Scientist: What surface does this antibody Fv cover on its target, the LigA subunit domain protein of an alphaproteobacterial extradiol dioxygenase?

Colleague: A mostly helical face, plus loops at both ends of the chain. The structures and binding effects here are a model's plausible guesses, not measurements.

Scientist: The target sequence is: MTDYWLSKLLFDLQSPAKKAAWQADHDAVLRDYPLRPEIRTAVLDCDVAVLAAHVNAYLLRFYLSATGMKDDELMARLHALKPHDLKLGEDA

The starting Fv, numbered sequentially along each chain, is: VH: DVQLQESGPGLVKPSQSLSLTCTVTGYSITSNPVWNWIRQFPGNKLEWMGYIDHNGETYYNPSLKSRISITRDTSKNQFFLQLNSVTTEDTATYYCAIDEGFYYYWGQGTLVTVSA VL: DIVLTQSPTIMSVSPGEKVTLTCSASSSVSSAFFYWYQQKPGSSPKVWIYSTSKLASGVPARFSGSGSGTSYSLTISSMEAEDAASYFCLQVNMLPLTFGGGTKLELK

The two are predicted to dock like this:
Amino acid sequence: MTDYWLSKLLFDLQSPAKKAAWQADHDAVLRDYPLRPEIRTAVLDCDVAVLAAHVNAYLLRFYLSATGMKDDELMARLHALKPHDLKLGEDA
Amino acid sequence: DVQLQESGPGLVKPSQSLSLTCTVTGYSITSNPVWNWIRQFPGNKLEWMGYIDHNGETYYNPSLKSRISITRDTSKNQFFLQLNSVTTEDTATYYCAIDEGFYYYWGQGTLVTVSA
Amino acid sequence: DIVLTQSPTIMSVSPGEKVTLTCSASSSVSSAFFYWYQQKPGSSPKVWIYSTSKLASGVPARFSGSGSGTSYSLTISSMEAEDAASYFCLQVNMLPLTFGGGTKLELK
Repeated sequence: MTDYWLSKLLFDLQSPAKKAAWQADHDAVLRDYPLRPEIRTAVLDCDVAVLAAHVNAYLLRFYLSATGMKDDELMARLHALKPHDLKLGEDA
Repeated sequence: DVQLQESGPGLVKPSQSLSLTCTVTGYSITSNPVWNWIRQFPGNKLEWMGYIDHNGETYYNPSLKSRISITRDTSKNQFFLQLNSVTTEDTATYYCAIDEGFYYYWGQGTLVTVSA
Repeated sequence: DIVLTQSPTIMSVSPGEKVTLTCSASSSVSSAFFYWYQQKPGSSPKVWIYSTSKLASGVPARFSGSGSGTSYSLTISSMEAEDAASYFCLQVNMLPLTFGGGTKLELK
């Protein structure tokens, strides 16, 4: 199920200015995004499995990048969400 | 195995609409990946056209935004491209592709020629 | 839009030579979201290197990738006949997704 305000937040996190604001103060940024309480909690807790149910893979990448996550951890988190549904160059 | 197969008319007249179907087997289009249309012009330049996601939400390349529509039929596991008001500059090979983070799977491509 | 620039359009290389293909970006791209594709005539593009330096399944070890920010490269340590193809860079750092214009690598 798509959540408009969650999707807008994650889309806006593409920009360096919004990323910096997010990294400085999550609560200040969230004042502009009226998220449902359960979604807000998932964002603050970095609950990737919950967030993945509501946004597409590109928006999720933008969010994970904004957390400062290292590339290897980011890749592992994304792979865990899509375990072997596709056979495109992945390990057997 | 996942397979993506493009289909539709190979010849379209200028000012008409181009309509293509991507038929997906081996994977549900309501699963979490992003479902893309990409085209390759004569001379090999590639252009990302847009996506439809697992929830049916779309994002289009701004270069195409007034002319492009991407839709789906989940009961047939298909997604569609419509490009309106075509010109000869829209002659290209059209690919559908899945983006799943770090791996892309592409269809075989279908050539669409726009000619009077 | 992030513009990816690949030059030259065509590069001719003798067997056994080291090849370096370059791609420059108009603004910074996260290395996790930078890709190389290989395409041979009559086939669709195939992911060749993902996340800047990780080889896709089946890609020979003579290939490597490197870069960060706005400057990225693909290297072949020793050119082989089967490596003749077009190579495209792709960024997935920002929407819209953008490809480089490609470099056609030919065997001399």

In the first trial, does heavy-chain Gly101Trp + light-chain Asn93Thr compromise predicted binding?

Colleague: No, it's a large improvement, and both mutations carry forward. In CDR-H3, Trp101 keeps glycine's backbone hydrogen bond to target Arg61 and adds packing against target Ala52, Ala57 and Leu60. Covering that nonpolar patch probably matters most, since Thr93 only grazes the target, but neither mutation appears alone.

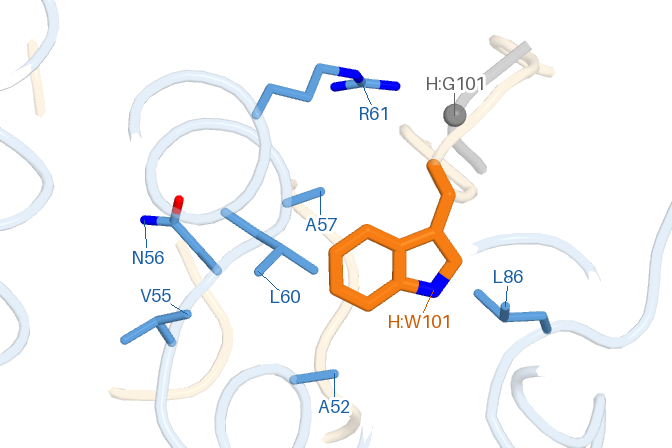
Heavy-chain Gly101Trp near target Ala52, Ala57, Leu60 and Arg61, with the old side chain gray, the new one orange and target residues blue. Dashes in these pictures mark polar contacts in a single prediction; the text counts only contacts that most of the models share.

Scientist: Against the best design so far, is predicted binding better after heavy-chain Asn36Arg + light-chain Leu95Pro?

Colleague: It's far worse, with no reliable pose. Asn36 donates or accepts a hydrogen bond at target Tyr58, where arginine may be too bulky. Leu95 contacts target Phe11 and Phe62 and bonds to target Gln14 through its backbone, which proline could distort.

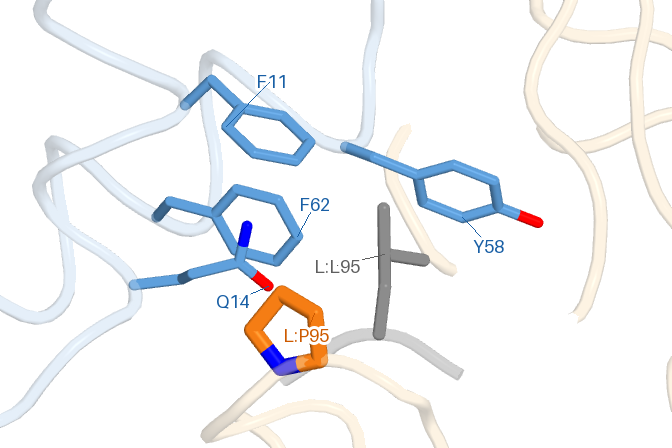
Light-chain Leu95Pro, overlaid on the earlier pose, with target Phe11, Gln14, Tyr58 and Phe62.

Scientist: Does heavy-chain Tyr51Met + Glu57Leu + Tyr104Trp retain less predicted affinity?

Colleague: Yes, less. Met51 still lies against target Tyr58, and position 57 stays peripheral. Trp104 loses tyrosine's hydrogen bond to Tyr58, and neighboring heavy-chain contacts disappear too, so the cost may be shared.

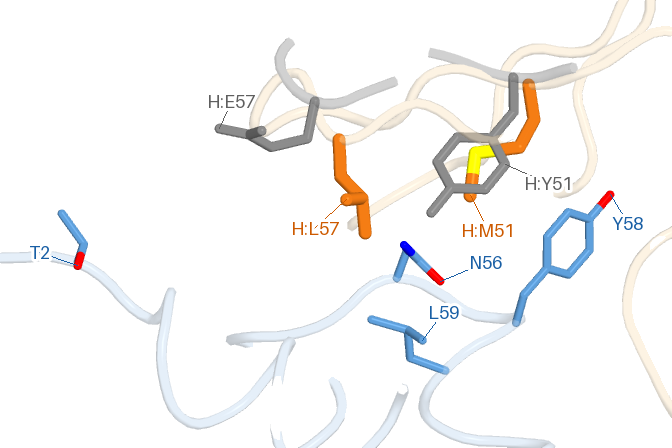
Heavy-chain Tyr51Met + Glu57Leu with target Thr2, Asn56, Tyr58 and Leu59.

Scientist: Suppose heavy-chain Asp53Asn + light-chain Phe33Gln were present. Would the model expect a poorer binder?

Colleague: Yes, a much poorer one, without a dependable pose. Asp53 hydrogen-bonds to target Asn56, while Phe33 rests on target Arg61, Leu64, Leu74 and Leu78. Polar glutamine plausibly suits those leucines badly, though either mutation could be responsible.

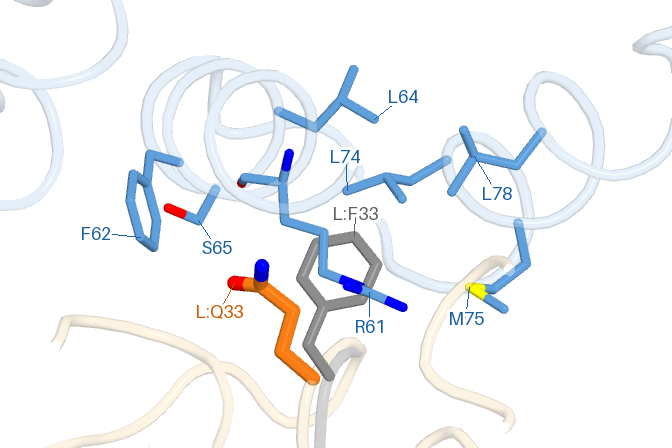
Light-chain Phe33Gln, overlaid on the earlier pose, with target Arg61, Leu64, Leu74 and Leu78.

Scientist: Does heavy-chain Ile98Val + Tyr104Asn + light-chain Ser31Asp reduce predicted affinity?

Colleague: Yes, it does. Position 98 has no stable contact either way, but Asn104 drops the hydrogen bond to target Tyr58, and Asp31 drops the one to target Asp71. The two aspartates may repel each other.

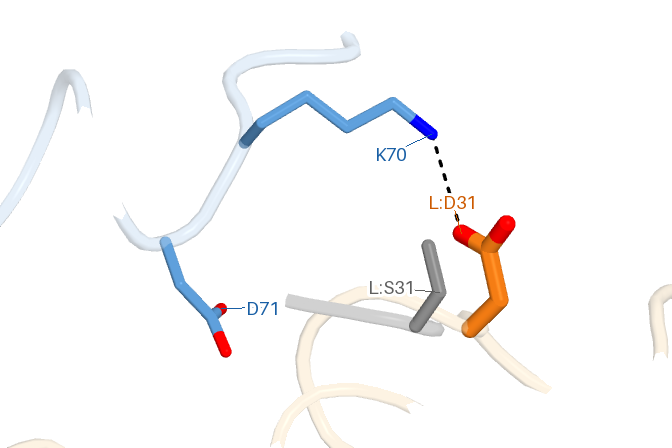
Light-chain Ser31Asp with target Lys70 and Asp71.

Scientist: Does heavy-chain Glu100Asp compromise modelled binding?

Colleague: No, it improves it and is kept. The shorter acid gives up packing on target Leu86 and Leu88, while heavy-chain Trp101 reaches target Leu81 and light-chain Ser30 bonds to target Ser65. Perhaps the loop settles better; the residue's own contacts don't explain the gain.

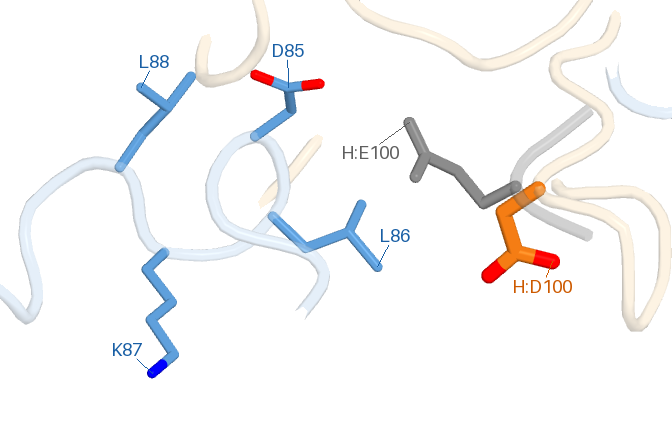
Heavy-chain Glu100Asp beside target Asp85, Leu86, Lys87 and Leu88.

Scientist: Is predicted binding better after heavy-chain Phe102Leu + light-chain Leu95Phe, or not?

Colleague: Better, so both stay. Leu102 lets go of target Met75, keeps target Leu78 and His79, and adds a backbone hydrogen bond to target Arg61. In CDR-L3, Phe95 keeps leucine's contacts and also reaches target Tyr58, plausibly filling an aromatic cluster with target Phe11 and Phe62.

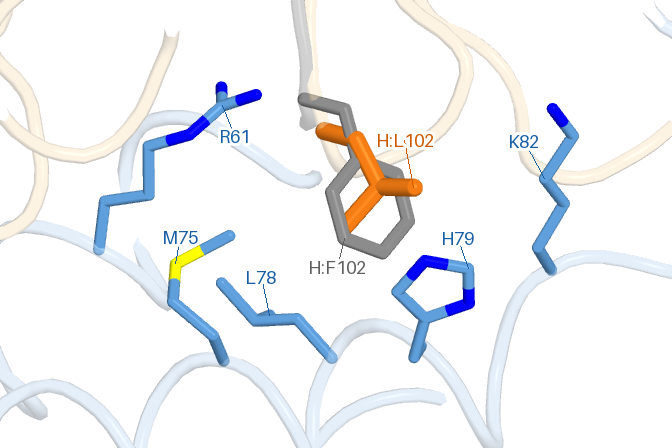
Heavy-chain Phe102Leu with target Arg61, Met75, Leu78 and His79.

Scientist: Does heavy-chain Pro33Leu + Glu57Asp + light-chain Val92Ile retain less predicted affinity?

Colleague: No, it holds more, and all three carry forward. Leu33 packs against target Pro83 and Leu86, whereas proline only brushes Leu86. Asp57 turns a touch on target Thr2 into a hydrogen bond, and Ile92 keeps valine's contacts with target Tyr58 and Arg61. Several small refinements may be adding up.

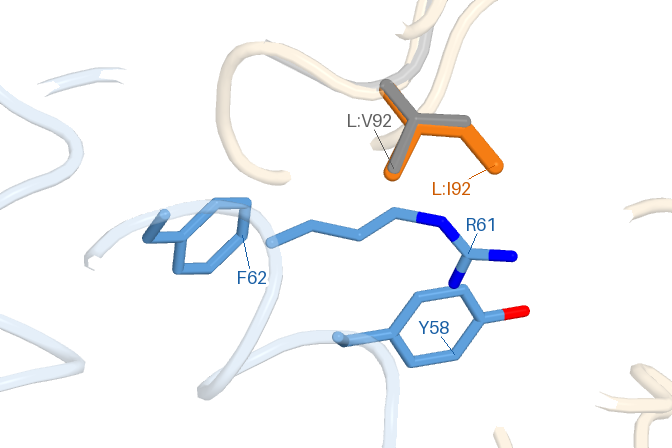
Light-chain Val92Ile with target Tyr58, Arg61 and Phe62.

Scientist: With light-chain Ser51Ala + Ile92Arg, would the predicted binder be poorer?

Colleague: Yes, far poorer. Ala51 touches target Met75 just as serine does. Arg92 loses contact with target Tyr58 and puts a positive charge beside target Arg61, making repulsion the likely cause.

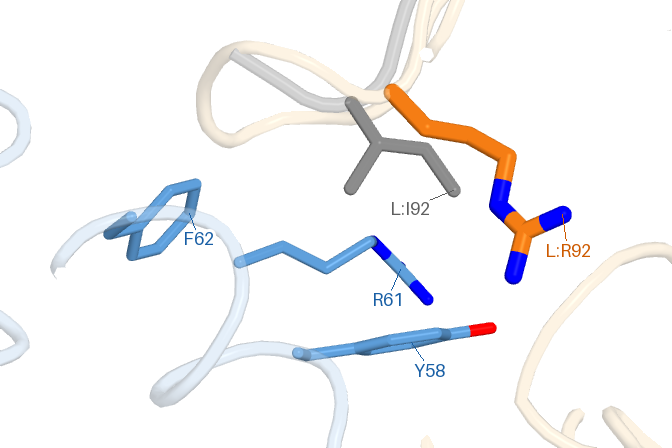
Light-chain Ile92Arg with target Tyr58, Arg61 and Phe62.

Scientist: Does light-chain Ser31Thr reduce predicted affinity?

Colleague: No, it leaves it about as is, so serine stays. Either residue hydrogen-bonds to target Asp71, suggesting that the hydroxyl matters and the extra methyl is tolerated.

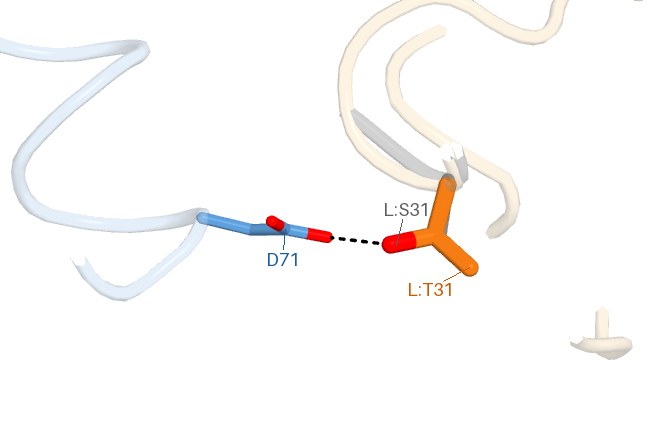
Light-chain Ser31Thr with target Asp71.

Scientist: Does heavy-chain Tyr27Leu + Asn36Val + light-chain Phe95His compromise predicted binding?

Colleague: Yes, severely. Leu27 loses tyrosine's hydrogen bond to target Asp85, and Val36 loses asparagine's to target Tyr58. His95 gains a bond to target Gln14 but no longer packs against Tyr58. That gain apparently can't offset the losses.

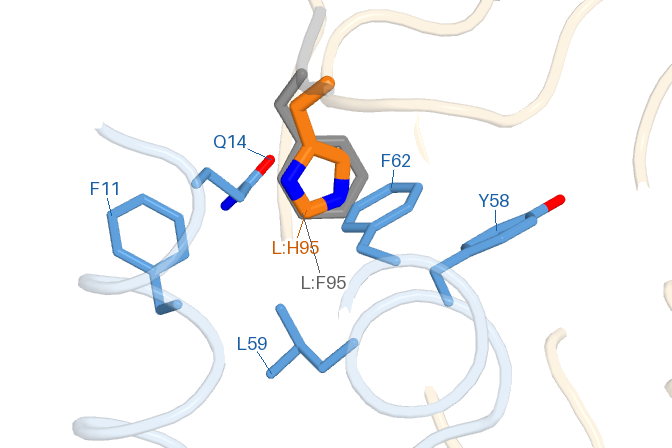
Light-chain Phe95His with target Phe11, Gln14, Tyr58 and Phe62.

Scientist: Is modelled binding better after heavy-chain Asn55Met + Trp101Val + light-chain Leu97Asp?

Colleague: No, it's worse. Met55 forfeits a hydrogen bond to the backbone of target Met1. Val101 picks up target Leu78 but leaves target Ala52, Asn56 and Leu60, probably underfilling the patch. Asp97 adds a hydrogen bond to target Tyr58, though placing a charge there may cost desolvation.

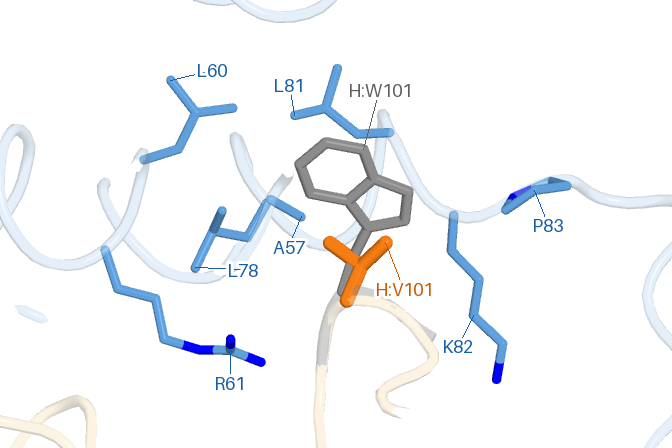
Heavy-chain Trp101Val with target Ala57, Leu60, Arg61, Leu78 and Leu81.

Scientist: Does heavy-chain Leu102Ser + Tyr104Leu retain less predicted affinity?

Colleague: No, about the same, and the best design so far stands. Ser102 trades packing on target Leu78 and His79 for a backbone bond to target Arg61, and Leu104 loses the hydrogen bond to target Tyr58. Heavy-chain Asn36 and Asp99 now pack against Tyr58 and may compensate. So Tyr104's bond seems dispensable, at least in this combination.

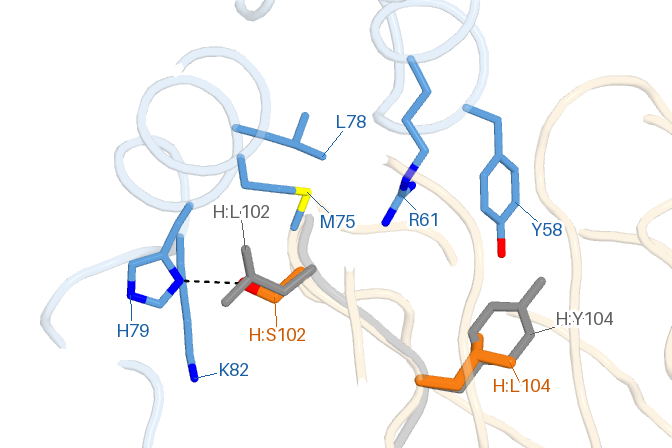
Heavy-chain Leu102Ser + Tyr104Leu with target Tyr58, Arg61, Leu78 and His79.

Scientist: Suppose we have heavy-chain Tyr103Asn + light-chain Leu97Met. Is a poorer binder expected?

Colleague: Yes, a poorer one. Position 103 hardly touches the target either way. Met97 adds a backbone bond to target Tyr58, but heavy-chain Asn36 and Tyr104 both lose theirs to that residue, suggesting a disturbed fit around its ring.

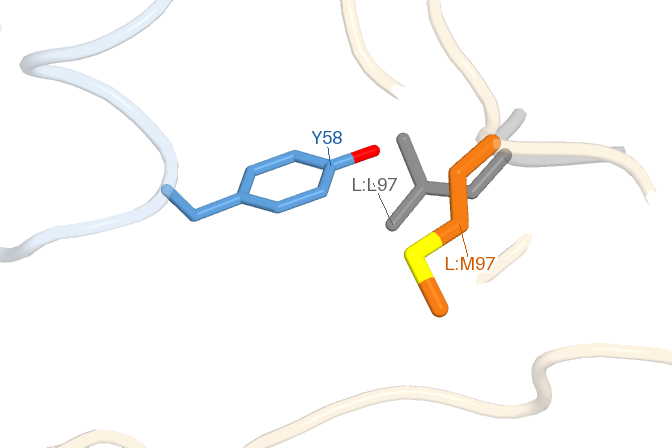
Light-chain Leu97Met with target Tyr58.

Scientist: Does heavy-chain Asn55Thr + Asp99Thr reduce predicted affinity?

Colleague: Yes, sharply. Thr55 loses the hydrogen bond to target Met1, and Thr99 loses the salt bridge to target Arg61. Leaving that arginine without its counter-charge is plausibly costly.

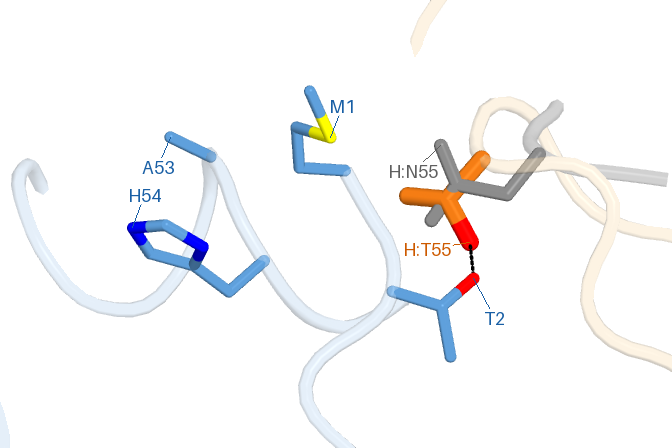
Heavy-chain Asn55Thr with target Met1, Thr2, Ala53 and His54.

Scientist: Does heavy-chain Tyr27Ser + Tyr59Arg + light-chain Tyr50Trp compromise predicted binding?

Colleague: Yes, greatly. Arg59 still touches target Phe11, and framework Trp50 still touches target Met75. The clearest loss is in CDR-H1, where Ser27 seems too short to match tyrosine's hold on target Pro83, Asp85 and Leu86.

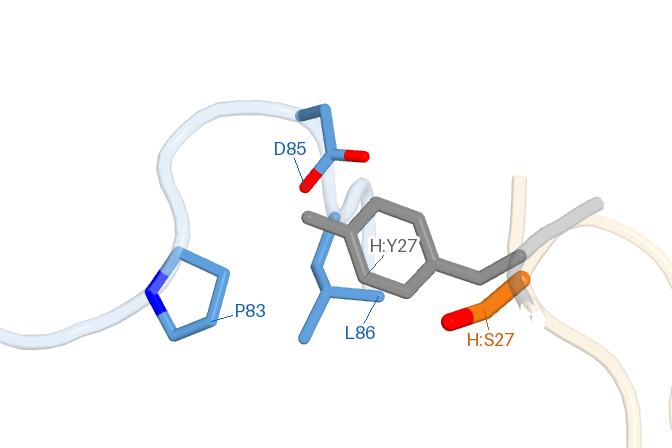
Heavy-chain Tyr27Ser with target Pro83, Asp85 and Leu86.

Scientist: Is predicted binding better after heavy-chain Tyr27Leu + Asp99Glu + light-chain Met94Leu?

Colleague: No, much worse. Glu99 preserves the salt bridge to target Arg61, and Leu94 the contact with target Gln14. Leu27 makes no lasting contact, and heavy-chain Leu33 slips off target Pro83. Losing Tyr27 is the natural suspect, though the longer acid could also strain the fit.

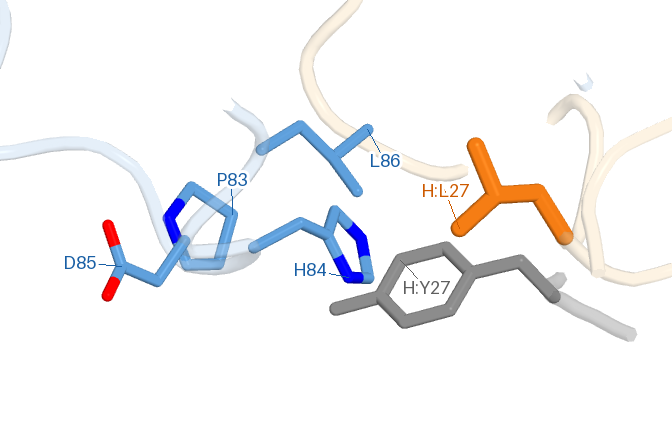
Heavy-chain Tyr27Leu with target Pro83, Asp85 and Leu86.

Scientist: Does heavy-chain Asn32Ser + Asn36Gly + Tyr103Phe retain less predicted affinity?

Colleague: Yes, far less. Ser32 loses a hydrogen bond to the backbone of target Ala52, and Gly36 loses one to target Tyr58. Phe103 gives up only glancing contacts, so the missing asparagines probably matter more.

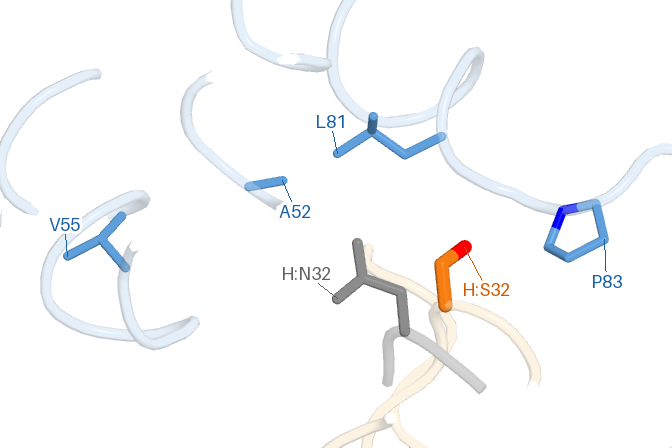
Heavy-chain Asn32Ser with target Ala52, Val55, Leu81 and Pro83.

Scientist: Which design is best overall?

Colleague: The one from the eighth trial, predicted to bind far better than the start, with a confidently modelled interface. It carries heavy-chain Pro33Leu + Glu57Asp + Glu100Asp + Gly101Trp + Phe102Leu and light-chain Val92Ile + Asn93Thr + Leu95Phe.

Its sequence is: VH: DVQLQESGPGLVKPSQSLSLTCTVTGYSITSNLVWNWIRQFPGNKLEWMGYIDHNGDTYYNPSLKSRISITRDTSKNQFFLQLNSVTTEDTATYYCAIDDWLYYYWGQGTLVTVSA VL: DIVLTQSPTIMSVSPGEKVTLTCSASSSVSSAFFYWYQQKPGSSPKVWIYSTSKLASGVPARFSGSGSGTSYSLTISSMEAEDAASYFCLQITMFPLTFGGGTKLELK

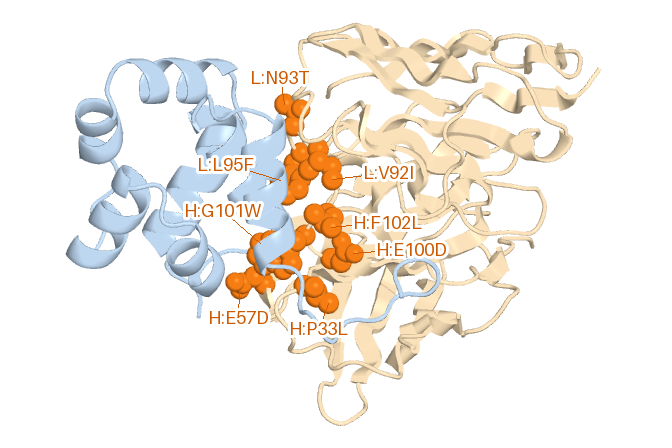
The final complex, with the target pale blue, the binder pale orange and side chains that differ from the start as orange spheres.

Scientist: What does this target want from a binder?

Colleague: The predictions favor a close fit around target Tyr58 and Arg61, with heavy-chain Asn36 hydrogen-bonding to the first, heavy-chain Asp99 pairing with the second, and nonpolar light-chain Ile92 against both. They favor large aromatics on the nonpolar patches, namely heavy-chain Trp101 and light-chain Phe33 and Phe95. Along the target's C-terminal loop, they favor heavy-chain Tyr27 and Leu33, with a short acid at heavy-chain 100. Small polar groups suit the rim, such as heavy-chain Asn32 and Asn55 and a hydroxyl at light-chain 31.

Most mutations come in groups, so individual credit is tentative. Still, the predictions argue against positive charge beside target Arg61, negative charge beside target Asp71, replacing heavy-chain Tyr27 or Asn36, and swapping the aromatic anchors for smaller or polar side chains.